# Minibinder replacements against a Sphingomonas toxin

Target, a toxin from Sphingomonas: MRQLTILPDARDDLRAIEHYSIQEFGVAVADEYMNRIERALDRLLDYPESGPLYPGIRPPVRYLSVGSHHLFYDFDGQRITVARILHQATVPDDWL

Starting binder: QKDYSSEEFLFEQRKARRARRFLVILSKRGDFDVDEEEVKSAKLDDFEGVANLVFRILRKAGFGEERLDRLYELFTSDEDPSKADEKFEEILR

Co-folded model of the target and the binder:
Amino acid sequence: MRQLTILPDARDDLRAIEHYSIQEFGVAVADEYMNRIERALDRLLDYPESGPLYPGIRPPVRYLSVGSHHLFYDFDGQRITVARILHQATVPDDWL
Amino acid sequence: QKDYSSEEFLFEQRKARRARRFLVILSKRGDFDVDEEEVKSAKLDDFEGVANLVFRILRKAGFGEERLDRLYELFTSDEDPSKADEKFEEILR
Repeated sequence: MRQLTILPDARDDLRAIEHYSIQEFGVAVADEYMNRIERALDRLLDYPESGPLYPGIRPPVRYLSVGSHHLFYDFDGQRITVARILHQATVPDDWL
Repeated sequence: QKDYSSEEFLFEQRKARRARRFLVILSKRGDFDVDEEEVKSAKLDDFEGVANLVFRILRKAGFGEERLDRLYELFTSDEDPSKADEKFEEILR
């Protein structure tokens, strides 16, 4: 059985996304957006290799696009590790 | 399956989202005394803070402990969001 772990930095990212979304778009829009992200996390449990490798990043990392964000993760055959959830305009660099 | 720590984190986030939706429902209904300044100062990403505000509004409207207990159970349930909103409206009747 595969396991999914959300790392502390990704939890912080989720909280920041929610806070920003509430302030900019209101509670209803923010709630739906956060539900979309949660559904993407559930989908990773079924299809852990569905995310392509992010180009130009070393060491290699996978990602999924959800709305305006990229969900960066790794899969080691047993565990899916969600490292960051960043706006698509954010360039992931050596901090991954 | 999500590990326990990750599922616990997501559960807390879902509770906070539900409490915010219910606060919005109360605000839009117009038959409850919702203090707009108190809402603006509330920490809307904090379940405890938002839930306490919802309870305070309903207690002011005369809701007894049985209806408030049903509300608490609804906050912590795994109901679909739209069904949860419907059940909240039923509690308000």

All structures and outcomes here are computed rather than measured, and real binding may differ.

## F9S/Q13E

The predicted effect of F9S/Q13E on binding is strongly negative. In the starting binder, F9 lies against target R11, L14 and R15, and Q13 hydrogen-bonds to target E18. The variant has no reliable pose. Serine removes a large nonpolar surface and glutamate brings like charge toward target E18, so either could be responsible. The starting design remains the running best.

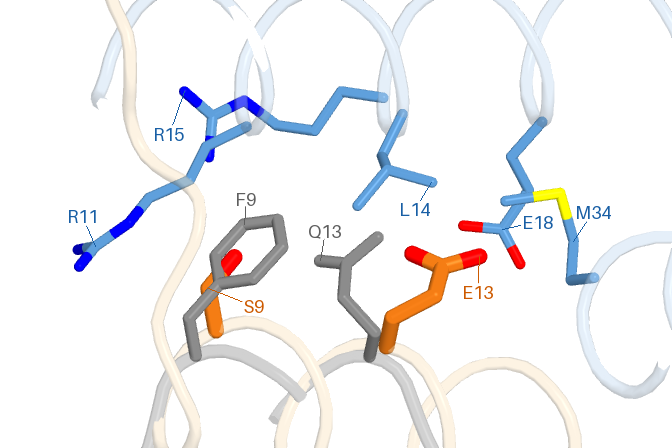
F9S/Q13E on the earlier pose near target R11, L14, R15 and E18, with old side chains gray, new ones orange and target residues blue. Only one of the repeated predictions is pictured each time, with dashes for its possible hydrogen bonds; some don't hold up in repeat predictions, and the text doesn't count them.

## K2A/S5P

K2A/S5P is predicted to be highly unfavorable, leaving the binder's placement uncertain. Alanine cannot reproduce K2's salt bridge to target D42. Proline removes the hydroxyl of S5, which hydrogen-bonds to target R11, and may reshape the start of the first helix.

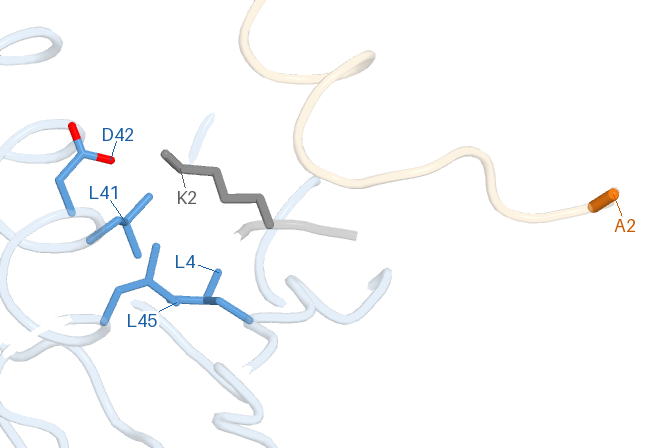
K2A on the earlier pose, near target L4, L41 and D42.

## Q13L/P81L

Introducing Q13L/P81L is expected to raise binding. Binder position 13 trades its hydrogen bond to target E18 for packing against target R15, whose aliphatic stem plausibly suits leucine. Position 81 has no consistent target contact before or after. Binder R17 takes over R20's salt bridge to target D31, and binder D45 gains a hydrogen bond to target H19. Both replacements enter the running best, their contributions unresolved.

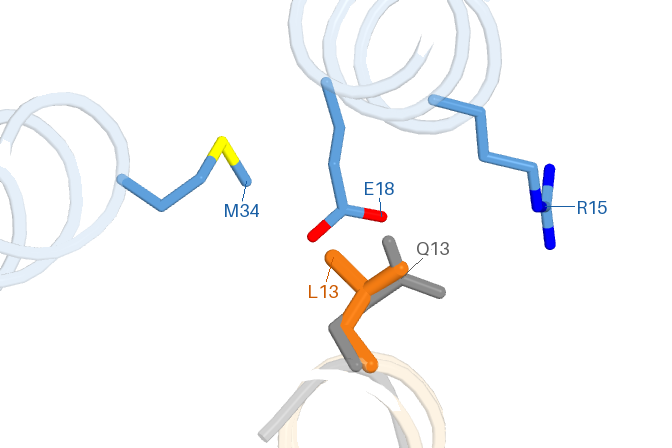
Q13L beside target R15, E18 and M34.

## Q1D/K2E/D45S

The computed effect of Q1D/K2E/D45S is roughly neutral. The new acidic residues let go of the target, ending Q1's backbone bond to target L4 and K2's salt bridge to target D42. S45 only grazes target H19. New packing by binder F9, R14 and R17 may compensate. The running best is unchanged.

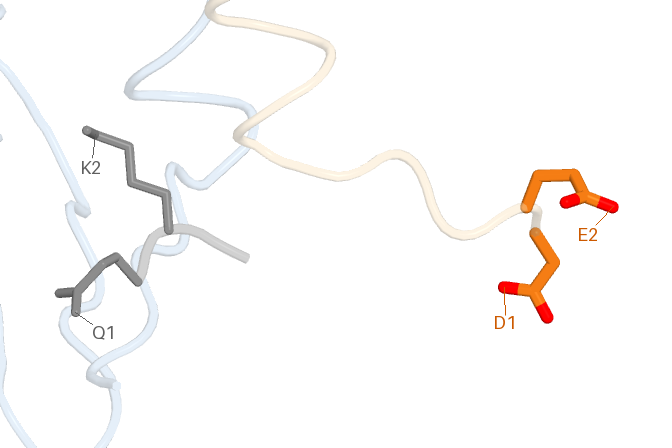
Q1D/K2E, with the old binder laid onto the new pose and no target residue close enough to draw.

## D3L/V24F

The prediction for D3L/V24F is very unfavorable. Binder D3 pairs its backbone with target strand residue L4 and hydrogen-bonds to target T5; L3 does neither, and the neighboring Q1 and K2 also lose contacts. F24 meets target A28 instead of V27. Loss of the polar hold on the strand is one possible cause.

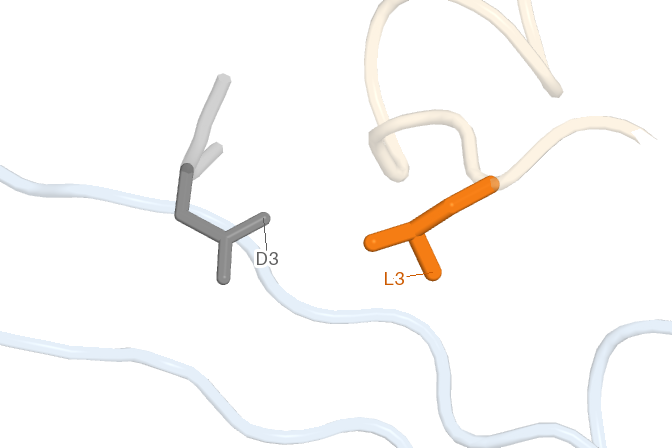
D3L, with the old binder laid onto the new pose and no target residue within drawing range.

## R20H/D45W

Introducing R20H/D45W is predicted to lower binding sharply, and no dependable pose emerges. Histidine is shorter than R20 and mostly uncharged, making it a poor substitute in the salt bridge to target E18. Tryptophan puts a bulky ring where D45 hydrogen-bonds to target H19.

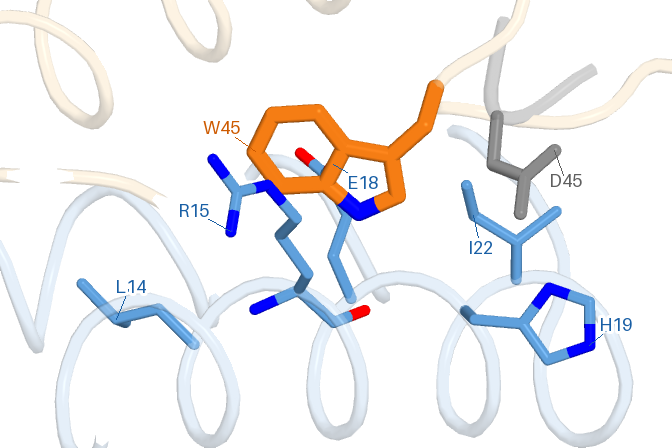
D45W on the earlier pose, near target R15, E18, H19 and I22.

## Q1E/D3R/D45S

The modelled effect of Q1E/D3R/D45S is strongly negative, with no settled binding arrangement. The replaced residues had engaged target M1, L4, T5 and H19. Since D45S and an acidic first residue were tolerated in an earlier step, the charge reversal D3R is the likeliest suspect, though it is not isolated.

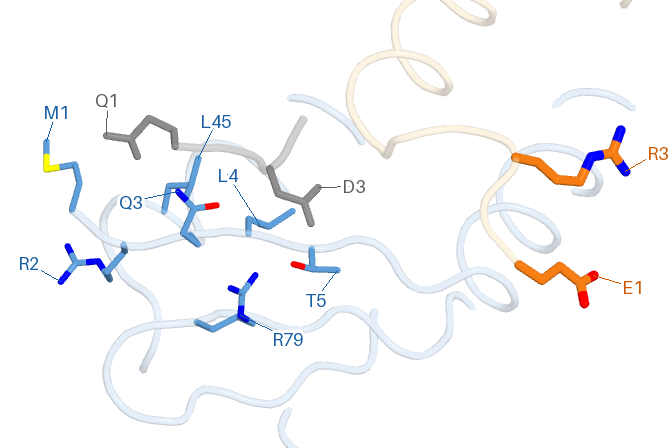
Q1E/D3R on the earlier pose, beside target M1 through T5 and R79.

## Q1R/L13I

Q1R/L13I is computed to be highly unfavorable. Binder R1 leaves the target strand for a salt bridge with target D12, which also brings it near the like-charged target R15. The β-branched I13 loses leucine's packing on target R15 and only brushes target E18 and M34. Binder K2 and D3 lose contacts too.

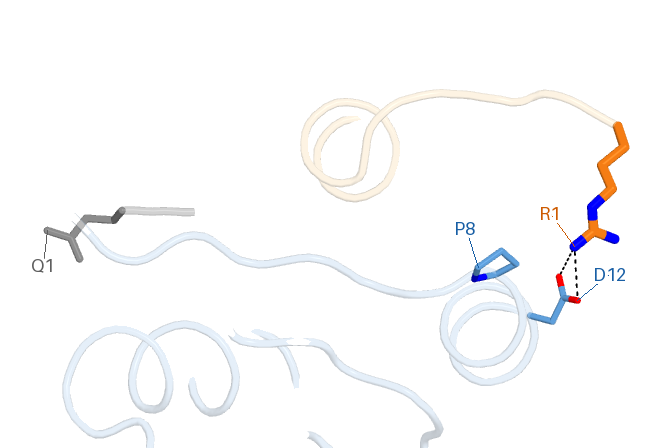
Q1R near target P8 and D12, with the old binder laid onto the new pose.

## F9Y/L44I

Introducing F9Y/L44I is expected to lower binding greatly. Although both replacements are conservative, the variant cannot be placed reliably. Tyrosine adds a hydroxyl to the ring resting on target R11, L14 and R15, while isoleucine reshapes the side chain touching target I22 and V27. A tight fit at either site could explain the result.

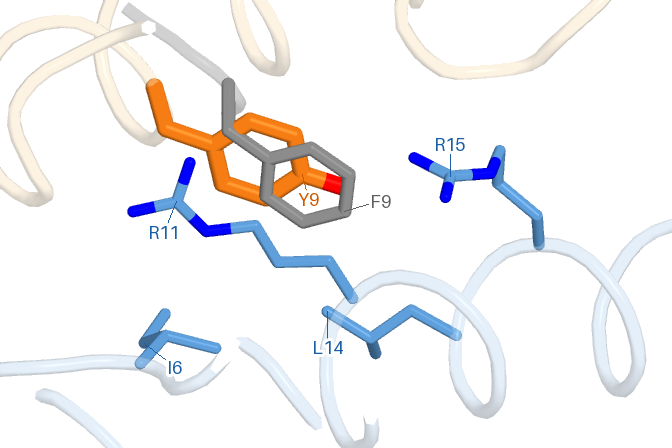
F9Y among target I6, R11, L14 and R15.

## Q1E/L44F

The predicted effect of Q1E/L44F is strongly negative. Binder F44 retains contact with target I22 but not V27, and the pose moves. E1 disengages, and binder K2 and D3 lose their hold on target L4. The larger ring may displace the binder, but the terminal replacement could also contribute.

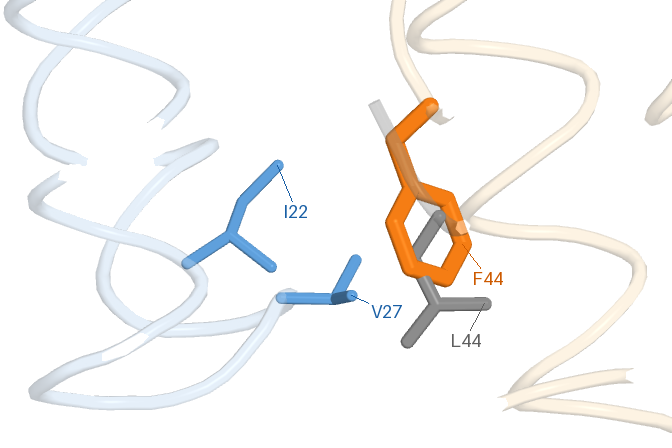
L44F beside target I22 and V27.

## K2I/D3R/S6G

K2I/D3R/S6G is predicted to be unfavorable. Binder I2 loses the salt bridge to target D42, and R3 scarcely reaches target T5. S6 had hydrogen-bonded to target R11 and the backbone of target I6; in a shifted pose, G6 instead bonds to the backbone of target L4. That apparently does not make up for the lost polar network.

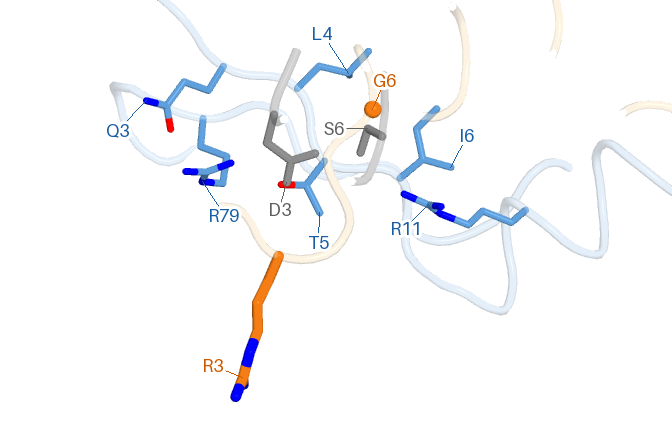
S6G/D3R near target L4, T5, I6 and R11.

## Q1Y/R20F

Introducing Q1Y/R20F is expected to lower binding. Binder Y1 keeps the backbone pairing and adds contact with target R2 and Q3. F20 retains packing on target I22 but loses target E18 and V27, while binder R17 switches its salt bridge from target E38 to E18. The rigid ring may fit poorly, though the contacts do not settle the cause.

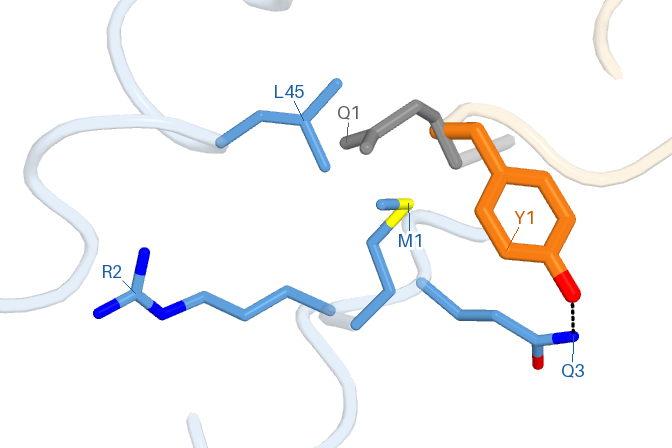
Q1Y beside target M1, R2, Q3 and L45.

## R20M/V24E/L44P

The computed effect of R20M/V24E/L44P is positive. Binder M20 gives up the salt bridge to target E18 but still packs on target V27. E24 keeps valine's contact with that residue and adds a hydrogen bond to its backbone. P44 rests on target H19 instead of I22 and V27. Binder R17 now packs on target E18 and loses its bridge to target E38.

Flexible methionine and the added hydrogen bond may suit the surface around target V27, but no replacement can be credited alone. All three join Q13L/P81L in the running best.

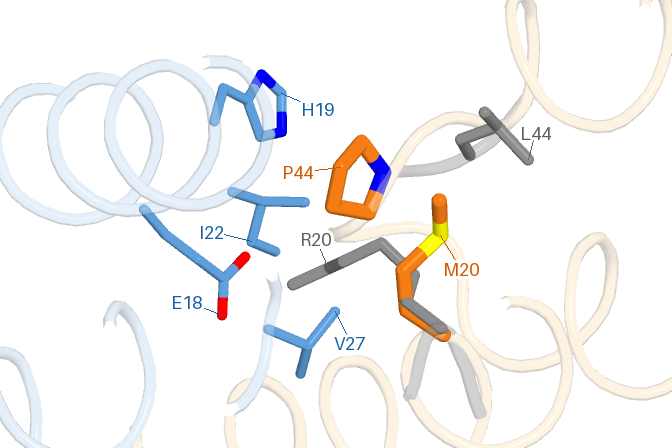
R20M/L44P near target E18, H19, I22 and V27, with the old binder laid onto the new pose.

## Y4L/R21G

The prediction for Y4L/R21G is unfavorable. Binder position 4, previously without a lasting contact, gains a backbone-mediated hydrogen bond to target R11, but Q1 and K2 lose contacts. Glycine removes most of R21's packing on target V27 and may also loosen the helix.

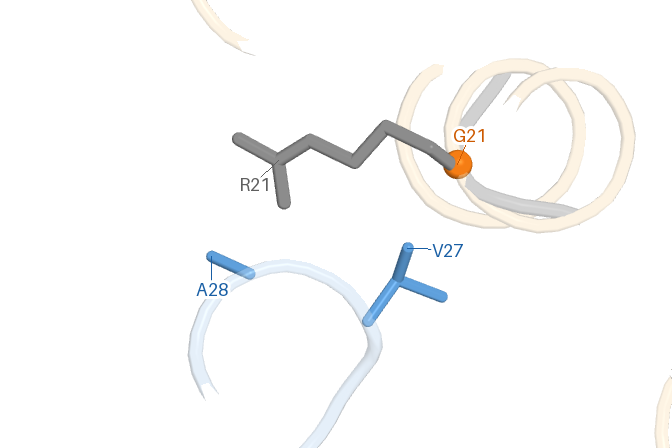
R21G beside target V27 and A28.

## Q1F/L10F/R14E

Introducing Q1F/L10F/R14E is predicted to lower binding steeply. Binder F1 leaves the target strand, and F10 exchanges target I6 for target L14 and L41 while still touching E38. R14E removes a salt bridge to target E38, and the resulting like charges may repel.

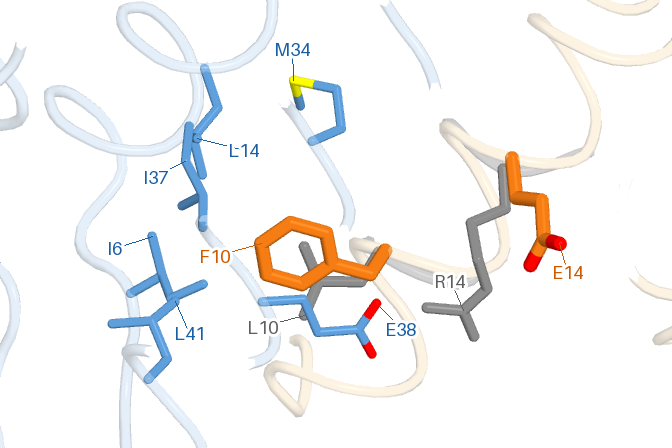
L10F/R14E near target I6, L14, E38 and L41.

## S6I/L10I/D45Q

The expected effect of S6I/L10I/D45Q is negative. Isoleucine at binder position 6 packs along target L4, T5 and I6 but cannot make serine's side-chain hydrogen bonds. I10 loses target I6, and Q45 touches target H19 without hydrogen-bonding to it. The added nonpolar contact seems a poor exchange.

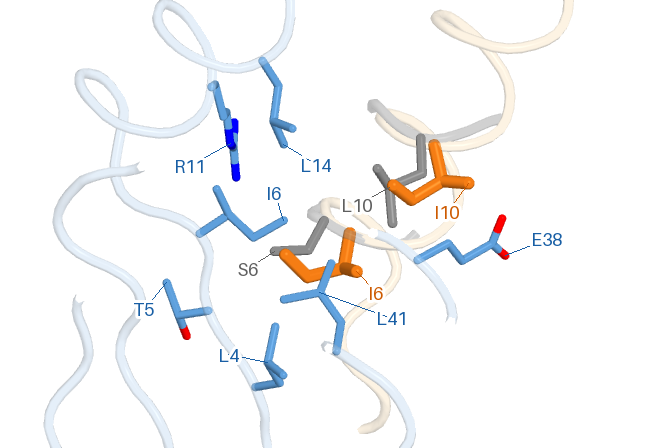
S6I/L10I near target L4, T5, I6, R11 and E38.

## K2E/R17K

K2E/R17K is modelled as very unfavorable. Binder E2 loses target L41 and D42, and backbone pairing with the target strand is disrupted. K17 keeps the salt bridge to target D31 but loses that to target E18, along with packing on target M34. Arginine's broader charged group probably spans the two acids better, although the charge reversal may share the blame.

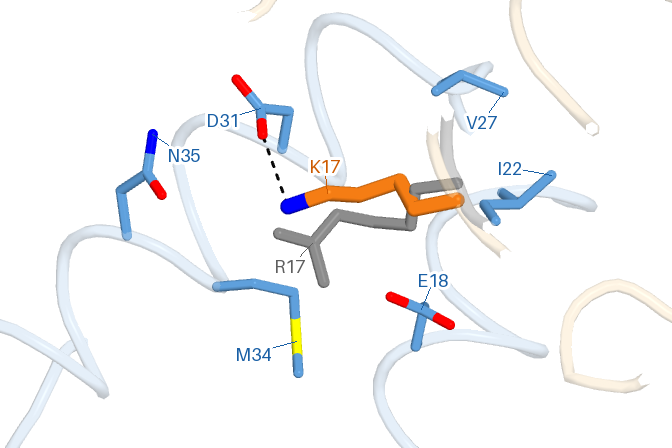
R17K among target E18, D31 and M34.

## S6Y/E24F/D45Q

Introducing S6Y/E24F/D45Q is expected to lower binding severely, and the pose becomes uncertain. Tyrosine may be too large for S6's place against target I6. The other replacements remove the side chains that hydrogen-bond to target V27 and H19. None is carried forward.

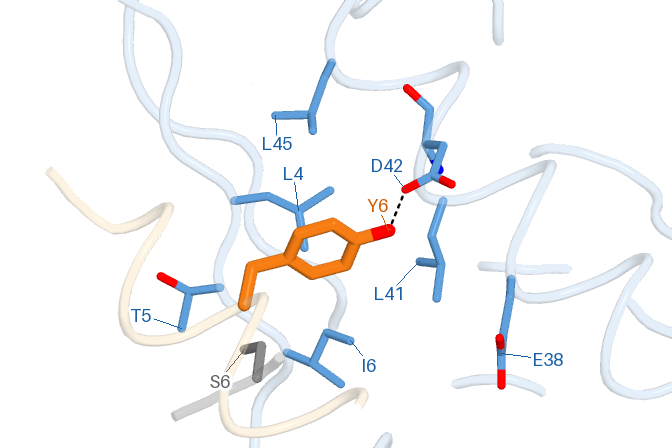
S6Y on the earlier pose, near target L4, T5, I6 and L41.

## Final design and target preferences

The best design carries Q13L/R20M/V24E/L44P/P81L. It has a confidently modelled interface and is predicted to bind far better than the start.

Final binder: QKDYSSEEFLFELRKARRAMRFLEILSKRGDFDVDEEEVKSAKPDDFEGVANLVFRILRKAGFGEERLDRLYELFTSDEDLSKADEKFEEILR

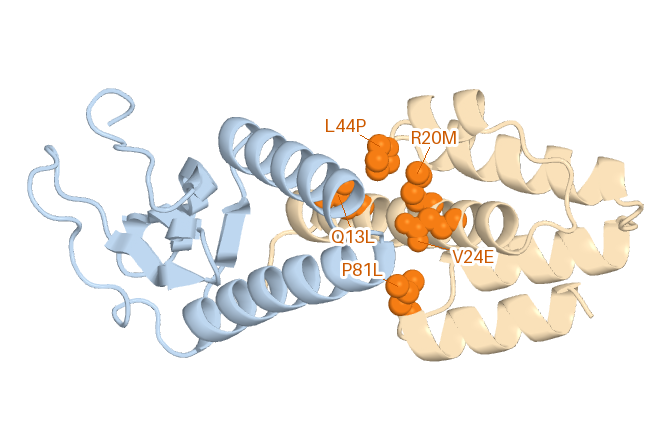
The final complex, with the target pale blue, the binder pale orange and side chains differing from the start as orange spheres.

The predictions favor a long first helix preceded by a tail that pairs with the target strand at R2 and L4. Binder D3, S5 and S6 supply short polar side chains for target T5, R11 and the I6 backbone, while K2 meets target D42. Along the helix, the favored binder residues are phenylalanine at 9 against target R11, L14 and R15, leucine at 10 against target I6, and leucine at 13. Arginines at 14 and 17 complement target E38, E18 and D31.

Farther along, binder M20, R21 and E24 gather around target V27, joined in the final model by L81, which also covers target A28 and D31. Binder P44 and D45 engage target H19.

Because every step combines replacements, these preferences are inferences. The predictions discourage replacing D3, S6 or F9, placing aromatic rings at binder positions 20, 24 or 44, using isoleucine at 10 or 13, and reversing the charge facing target E38. Loss of the tail's contacts accompanies many predicted declines but also a neutral step, so it is a warning sign rather than a full explanation.